# Designing a minibinder for an immunity protein 45 domain

A methionine on a target strand, ringed by side chains from both helices of the binder, is the most distinctive residue of this site. The target is an immunity protein 45 domain-containing protein from Hyphomicrobiales, and the binder is a 65-residue miniprotein. Every structure and every verdict on binding here comes from computation, not experiment.

Target sequence: MVRLTETAAEALWVGDILRLPENYDLGPGSPPVDLIVYEPNDAECGLGLLVISGYKAGLIYALLPLPSLLKGTRALDLGWLKDNWDRWFCYEHGDDMRVIDINETLVFAWDKRTIEGKA

Starting binder sequence: SRKLSPAQKARAARALIEHVQRQRRHHGGKDHRFPFDPGDDDESDEAVLARLRRKVARFEAEAAQ

Co-folded model of the target and the binder:
């Protein structure tokens, strides 16, 4: 896994993983919290993020909006994600609001070029 | 986590309202559990939205001061 802010990847595809550095009220347990990119099959949405670790595994973290899609695809545009981070990766903390630390967030993106380059 | 201004907190709370409403539309208007809910509870979507709307009102008032 590499840092979201350091990856060369342009997008996350279905099955790719976003690793959050803290629990962020996702239930009792230790960090990190992993989200998998999935296809919600909803024409009004981009891709979804599903919790796959910790107490709340199996719950939908977010259904992202259509502008989150990389043009011409159904992939999560990482440029859009970073530009919209504070809006989509915020959480309640008591009477307050906080944002997940983007600089501590990791990504796992499959290298699609490795598959294509075997010819 | 970063420190947010009252205006930034209001925008964050509004964003969570949008997330709840989007998921509610996707699930046909039925209640469901949200991972960003601060409790380990079975709080209804309406209760979550009401709480978030109160936070928006409070933070917007603070931002105007």
């Amino acid at each position: 896994m590499v840092r979201l802010t350091e990856t060369a990847a342009e997008a996350l595809w279905v099955g790719d993983i976003l690793r959050l550095p803290e629990n962020y009220d996702l239930g009792p347990g230790s960090p990190p919290v992993d989200l998998i990119v999935y296809e919600p099959n909803d024409a009004e949405c981009g891709l979804g993020l599903l919790v796959i670790s910790g107490y709340k595994a199996g719950l939908i973290y977010a259904l992202l909006p259509l502008p989150s899609l990389l043009k011409g695809t159904r992939a999560l545009d990482l440029g859009w994600l970073k530009d919209n981070w504070d809006r989509w990766f915020c959480y309640e903390h008591g009477d307050d609001m906080r944002v997940i630390d983007i600089n501590e967030t990791l990504v796992f993106a499959w290298d699609k070029r490795t598959i294509e380059g075997k010819a | 986590s970063r420190k947010l201004s009252p205006a930034q907190k209001a925008r964050a709370a509004r964003a969570l309202i949008e997330h709840v409403q989007r998921q509610r539309r996707h699930h046909g208007g039925k209640d469901h559990r949200f991972p960003f809910d601060p409790g380990d509870d079975d709080e209804s979507d309406e209760a979550v939205l009401a709480r978030l709307r109160r936070k928006v009102a409070r933070f917007e008032a603070e931002a105007a001061q």

The binder's first helix runs from that methionine, M97, past target C90 and W88 to L63 and D42. A long loop then crosses target K56 to Y61, and the second helix returns beside target E92 to M97. Each design below modifies the working design, meaning the best so far.

Design 1. L4F, in the binder's N-terminal loop, underperforms the starting sequence in silico. Phenylalanine keeps leucine's contacts with target R98 and V99 and adds D86 and M97. However, binder A12 loses target M97 and binder L16 loses Y91, suggesting that the ring unsettles the first helix.

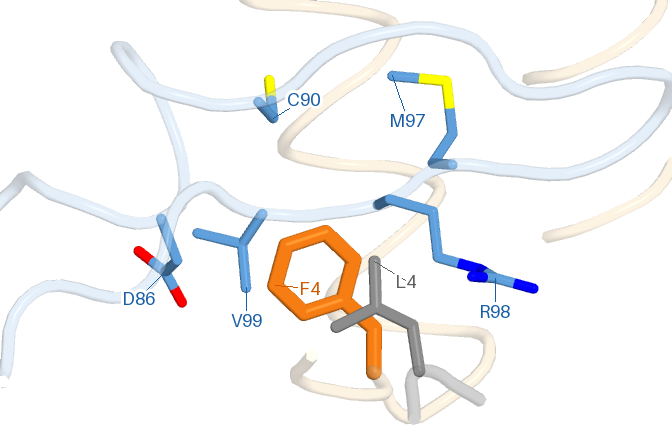
Binder L4F near target D86, M97, R98 and V99, with the old side chain gray, the new one orange and target residues blue. Here and below, any dashes link polar atoms that lie close in one sampled model; the text counts only contacts that most of the models share.

Design 2. Q23M, in the first helix, is predicted to be tolerated, without a gain, and is not kept. Methionine lies against target I60 and L63 as glutamine does but cannot make its hydrogen bond to the Y61 backbone. That bond appears dispensable here.

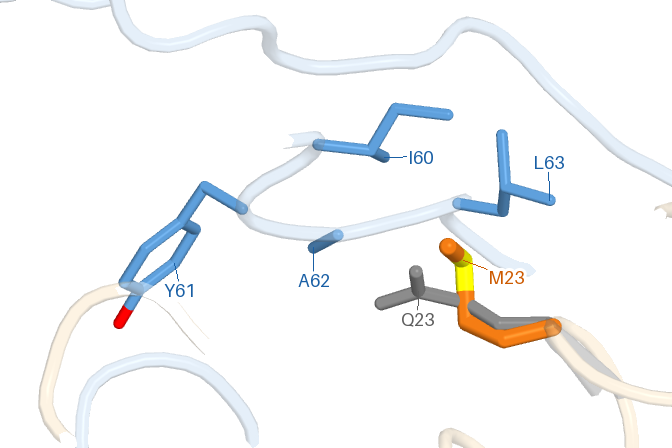
Binder Q23M beside target I60, Y61 and L63.

Design 3. With D37L, in the long loop, the modelled interaction gets stronger, and this becomes the working design. Either residue hydrogen-bonds through its backbone to target K56, and no new contact appears. The contacts do not explain the gain.

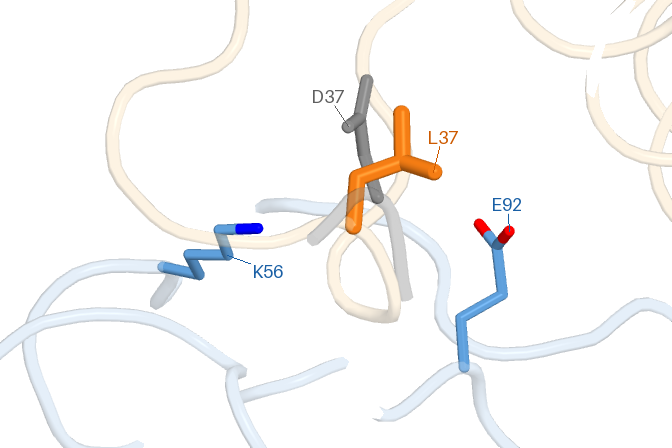
Binder D37L with target K56 and E92.

Design 4. D40E leaves the modelled interaction about the same and is set aside. In the working design this loop aspartate has no stable contact with the target, and the longer glutamate finds none either.

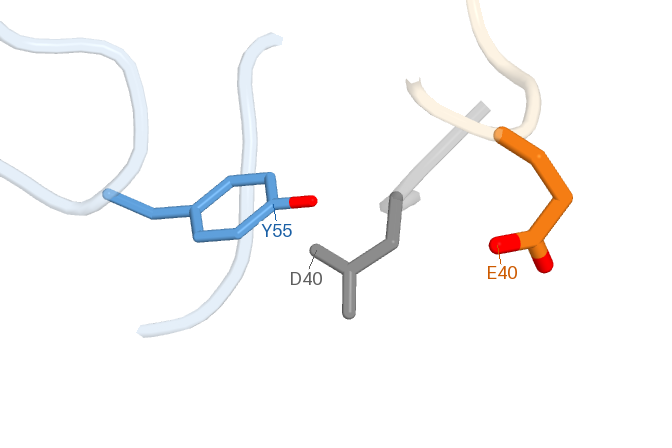
Binder D40E and target Y55.

Design 5. K55I, in the second helix, is predicted to be severely damaging. Lysine forms a salt bridge with target E92, hydrogen-bonds to the G94 backbone and rests against D95. With isoleucine, the binder cannot be placed reliably on the target. A short, uncharged side chain can make neither polar link, which probably removes an anchor.

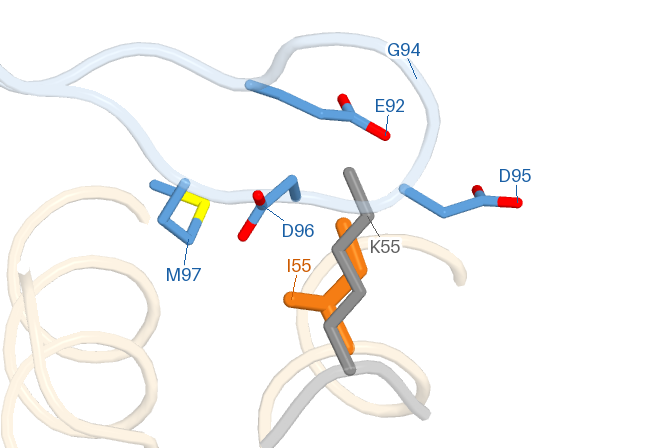
Binder K55I near target E92, G94 and D95.

Design 6. F59L, further along the second helix, is computed to be unfavorable. Phenylalanine covers target D96 and M97, whereas leucine only grazes M97. Both are hydrophobic, so the ring's reach and breadth seem to be what matters.

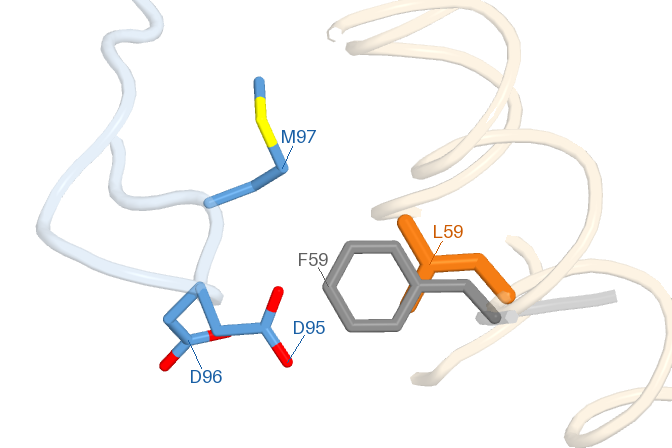
Binder F59L beside target D96 and M97.

Design 7. P38S outperforms the working design in silico and is carried forward. Proline hardly meets the target, but serine sits against E92 and hydrogen-bonds to it through its own backbone. Binder F36 also gains packing on target Y91 and a backbone-to-backbone bond with E92. Removing proline frees an amide hydrogen and relaxes the chain, plausibly letting the loop settle along the target strand.

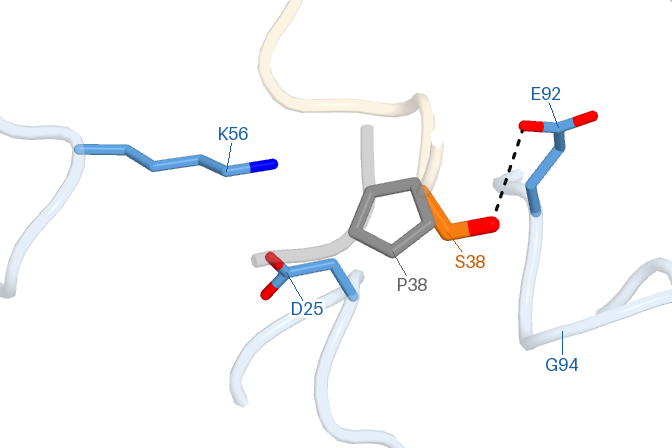
Binder P38S with target D25, K56, E92 and G94.

Design 8. The modelled interaction gets much weaker with A13W, in the first helix. Alanine fits against target M97, and tryptophan touches both M97 and E92. Meanwhile binder L4 loses its packing on target R98, as does binder K9 on D96. The large ring probably crowds a space suited to a methyl group.

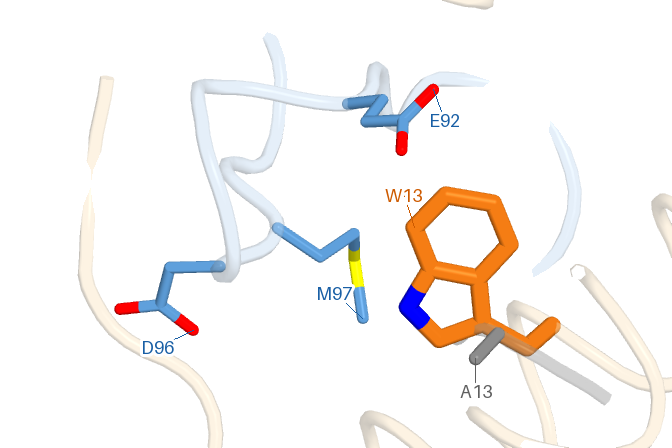
Binder A13W near target E92, D96 and M97.

Design 9. K55R underperforms in silico. Arginine retains the salt bridge to target E92 and the bond to the G94 backbone, and adds a bond to the D95 backbone. It gives up M97, though, and binder R22 loses its bond to the target L63 backbone. Positive charge alone seems insufficient, and lysine's slimmer tip may fit better.

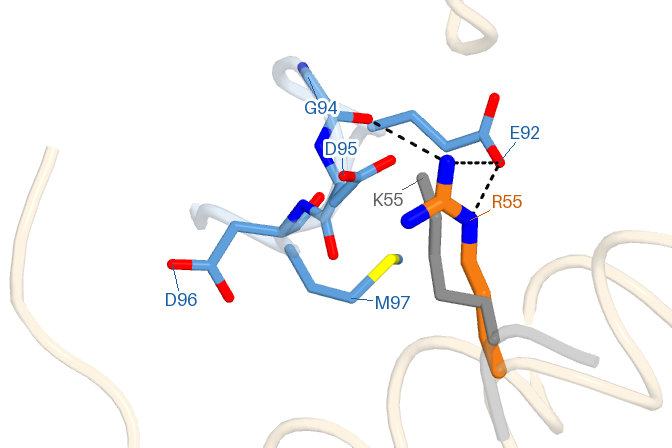
Binder K55R among target E92, G94, D95 and M97.

Design 10. Together, K9A, A12S and R33L are computed to be highly unfavorable. Binder A9 still touches target M97 but lacks lysine's salt bridge to D96. Binder S12 trades M97 packing for a bond to the target D86 backbone, while position 33 stays against target L59. Thinner coverage of target D96 and M97 is a plausible cause, but no single substitution can be blamed.

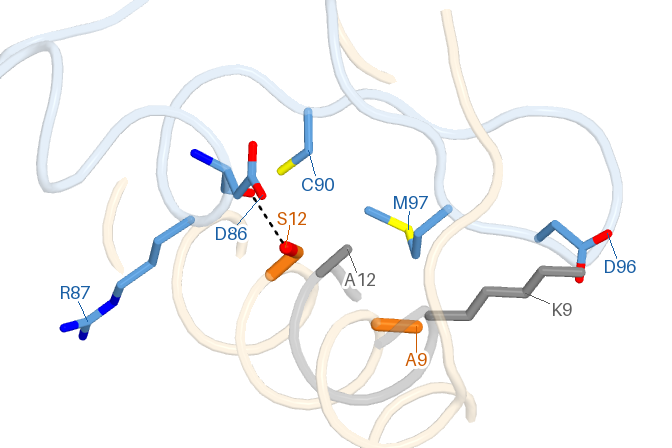
Binder A12S and K9A with target D86, C90, D96 and M97.

Design 11. The combination of R2K, H19K and R58H is predicted to be advantageous, and all three enter the working design. Binder K19 replaces histidine's bond to the target R87 backbone with bonds to the Y61 and W88 backbones, and adds packing on A62. Binder K2 keeps the salt bridge to target D86 but loses V99, and binder H58 lets go of D95. Lysine's reach between two target segments may explain the gain, although H19K is not tested alone.

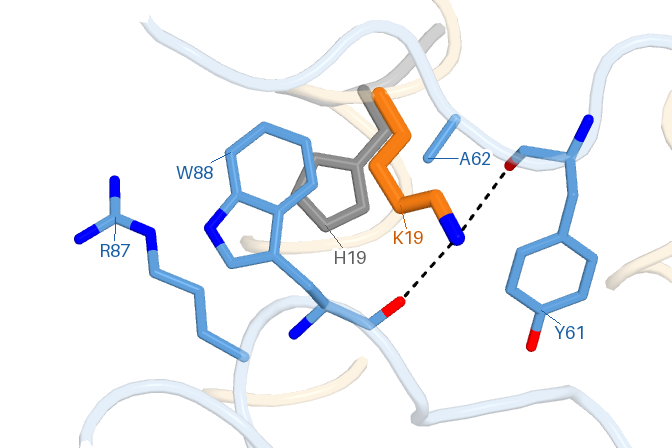
Binder H19K with target Y61, A62, R87 and W88.

Design 12. A design carrying H26V, L37Y and S38Y underperforms by a wide margin in silico. Valine loses histidine's hydrogen bond to target D42 and its contact with P40. Position 37 leaves target E92 for a patch including K56, L59, I60 and Y61, while position 38 stays on E92 but loses its bond to the G94 backbone. Binder L16 also parts from target C90 and Y91. The new loop contacts apparently come at the first helix's expense, though the substitutions' effects cannot be separated.

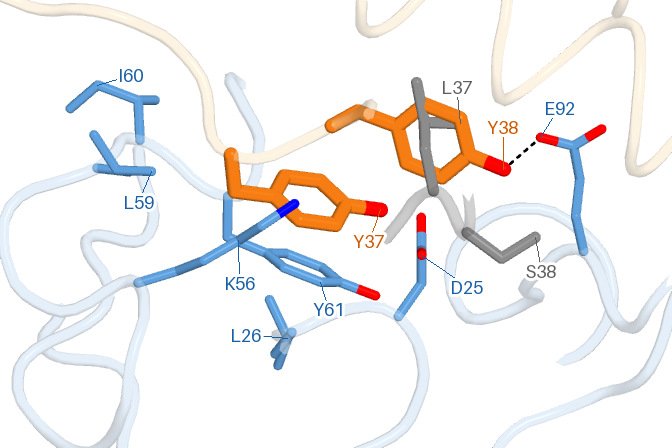
Binder L37Y and S38Y near target K56, I60, Y61 and E92, with the old binder laid onto the new pose.

Design 13. F36G makes the modelled interaction far weaker. Glycine preserves the backbone bond with target E92 but has nothing to replace the ring lying against Y61 and Y91. Neighboring binder P35 also loses its bond to target K56. The ring likely both covers the tyrosines and steadies the loop.

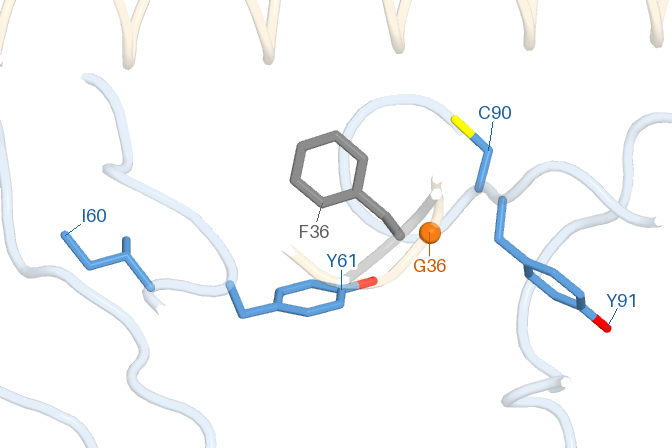
Binder F36G beside target Y61 and Y91.

Design 14. L16K, in the first helix, is predicted to be damaging. Leucine nestles among target C90, Y91 and M97. Lysine still touches the last two, bonds to the C90 backbone and forms a salt bridge with D25, but binder L4 and A12 lose packing nearby. The new polar links probably do not repay the cost of putting a charge in a hydrophobic patch.

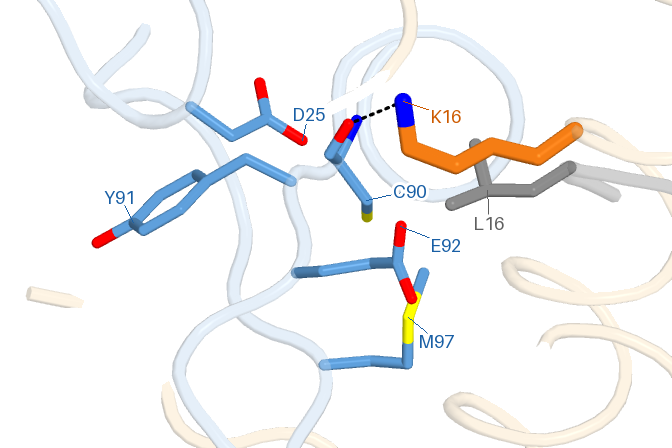
Binder L16K with target D25, C90, Y91 and M97.

Design 15. Combining L4R, A13S and F36Y is computed to be strongly unfavorable. Arginine keeps target V99 but loses M97 and R98, and serine only brushes M97. Tyrosine stays against target Y61 and Y91 and bonds to the C90 backbone, but the backbone pairing with E92 disappears. Any of these changes could contribute.

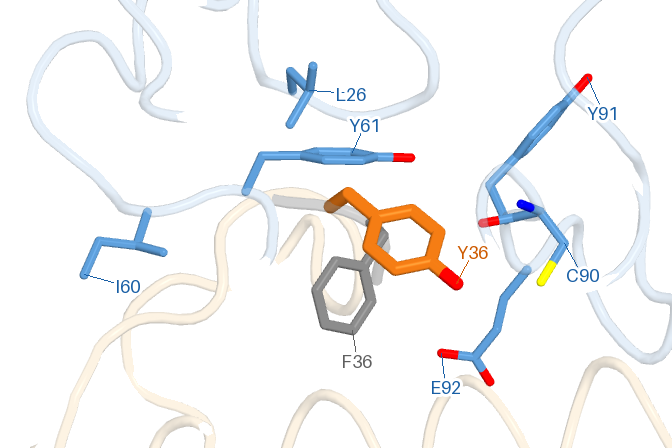
Binder F36Y among target Y61, C90, Y91 and E92.

Design 16. With K2E, K9A and E18L, the modelled interaction gets much weaker. The original residues form salt bridges with target D86, D96 and R87, respectively. All of these vanish, and the binder shifts, bringing its A9 against target R87. The charge pairs seem collectively to hold the binder in register.

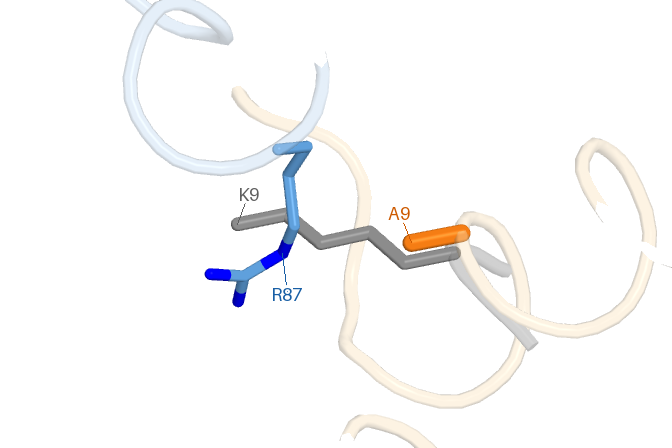
Binder K9A and target R87, with the old binder laid onto the new pose.

Design 17. H26Y, F36V and L37N jointly underperform in silico. Tyrosine hydrogen-bonds to the target P40 backbone in place of D42. Valine keeps target Y61 but loses Y91 and the backbone bond with E92, and asparagine gives up leucine's contact with E92. Binder S38 loses its backbone bond there too, so the loop may be peeling off the strand, though no substitution is isolated.

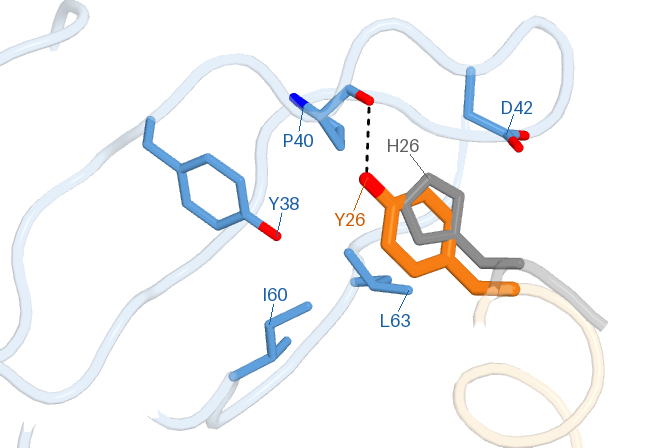
Binder H26Y near target P40, D42, I60 and L63.

Design 18. K55I, now made in a working design that includes S38 and K19, is again predicted to be severely damaging. Without lysine's links to target E92, G94 and D95, no trustworthy binding arrangement emerges. The intervening substitutions apparently cannot compensate.

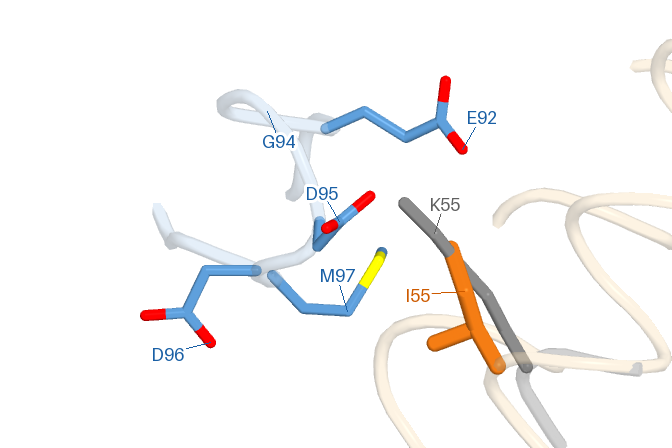
Binder K55I near target E92, G94 and D95, with the variant laid onto the earlier design's pose.

The best overall is design 11, which carries R2K, H19K, D37L, P38S and R58H. It far outperforms the starting binder in silico, and its interface is predicted with confidence.

Final binder sequence: SKKLSPAQKARAARALIEKVQRQRRHHGGKDHRFPFLSGDDDESDEAVLARLRRKVAHFEAEAAQ

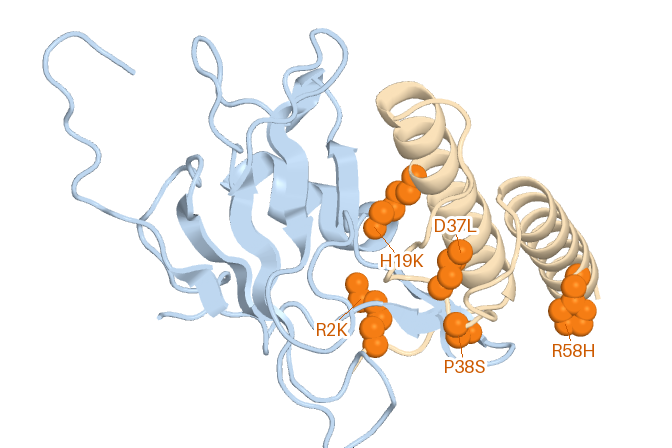
The whole final complex, with the target pale blue, the binder pale orange and side chains that differ from the start as orange spheres.

Against this target, the predictions favor a closely fitted hydrophobic collar around M97: leucines at binder positions 4 and 16, alanines at 12 and 13, and phenylalanine at 59. In the long loop, they favor phenylalanine at 36 against target Y61 and Y91, leucine over aspartate at 37, and serine over proline at 38, with the loop backbone bonding to target E92.

Among polar contacts, the clearest preference is for lysine at binder position 55, linking target E92 to the G94 backbone. Evidence from combined substitutions also supports positive residues at 2 and 9 facing target D86 and D96, glutamate at 18 facing R87, lysine at 19 reaching backbone carbonyls, and histidine at 26 bonding to D42. Positions 23 and 40 each accept the one alternative tried.

The predictions argue against large rings at binder positions 4 and 13, a charge at 16, smaller side chains at 36 and 59, and replacing K55, even with arginine. Several designs gain new contacts and still fare worse in silico, so each addition is best judged by what it displaces elsewhere.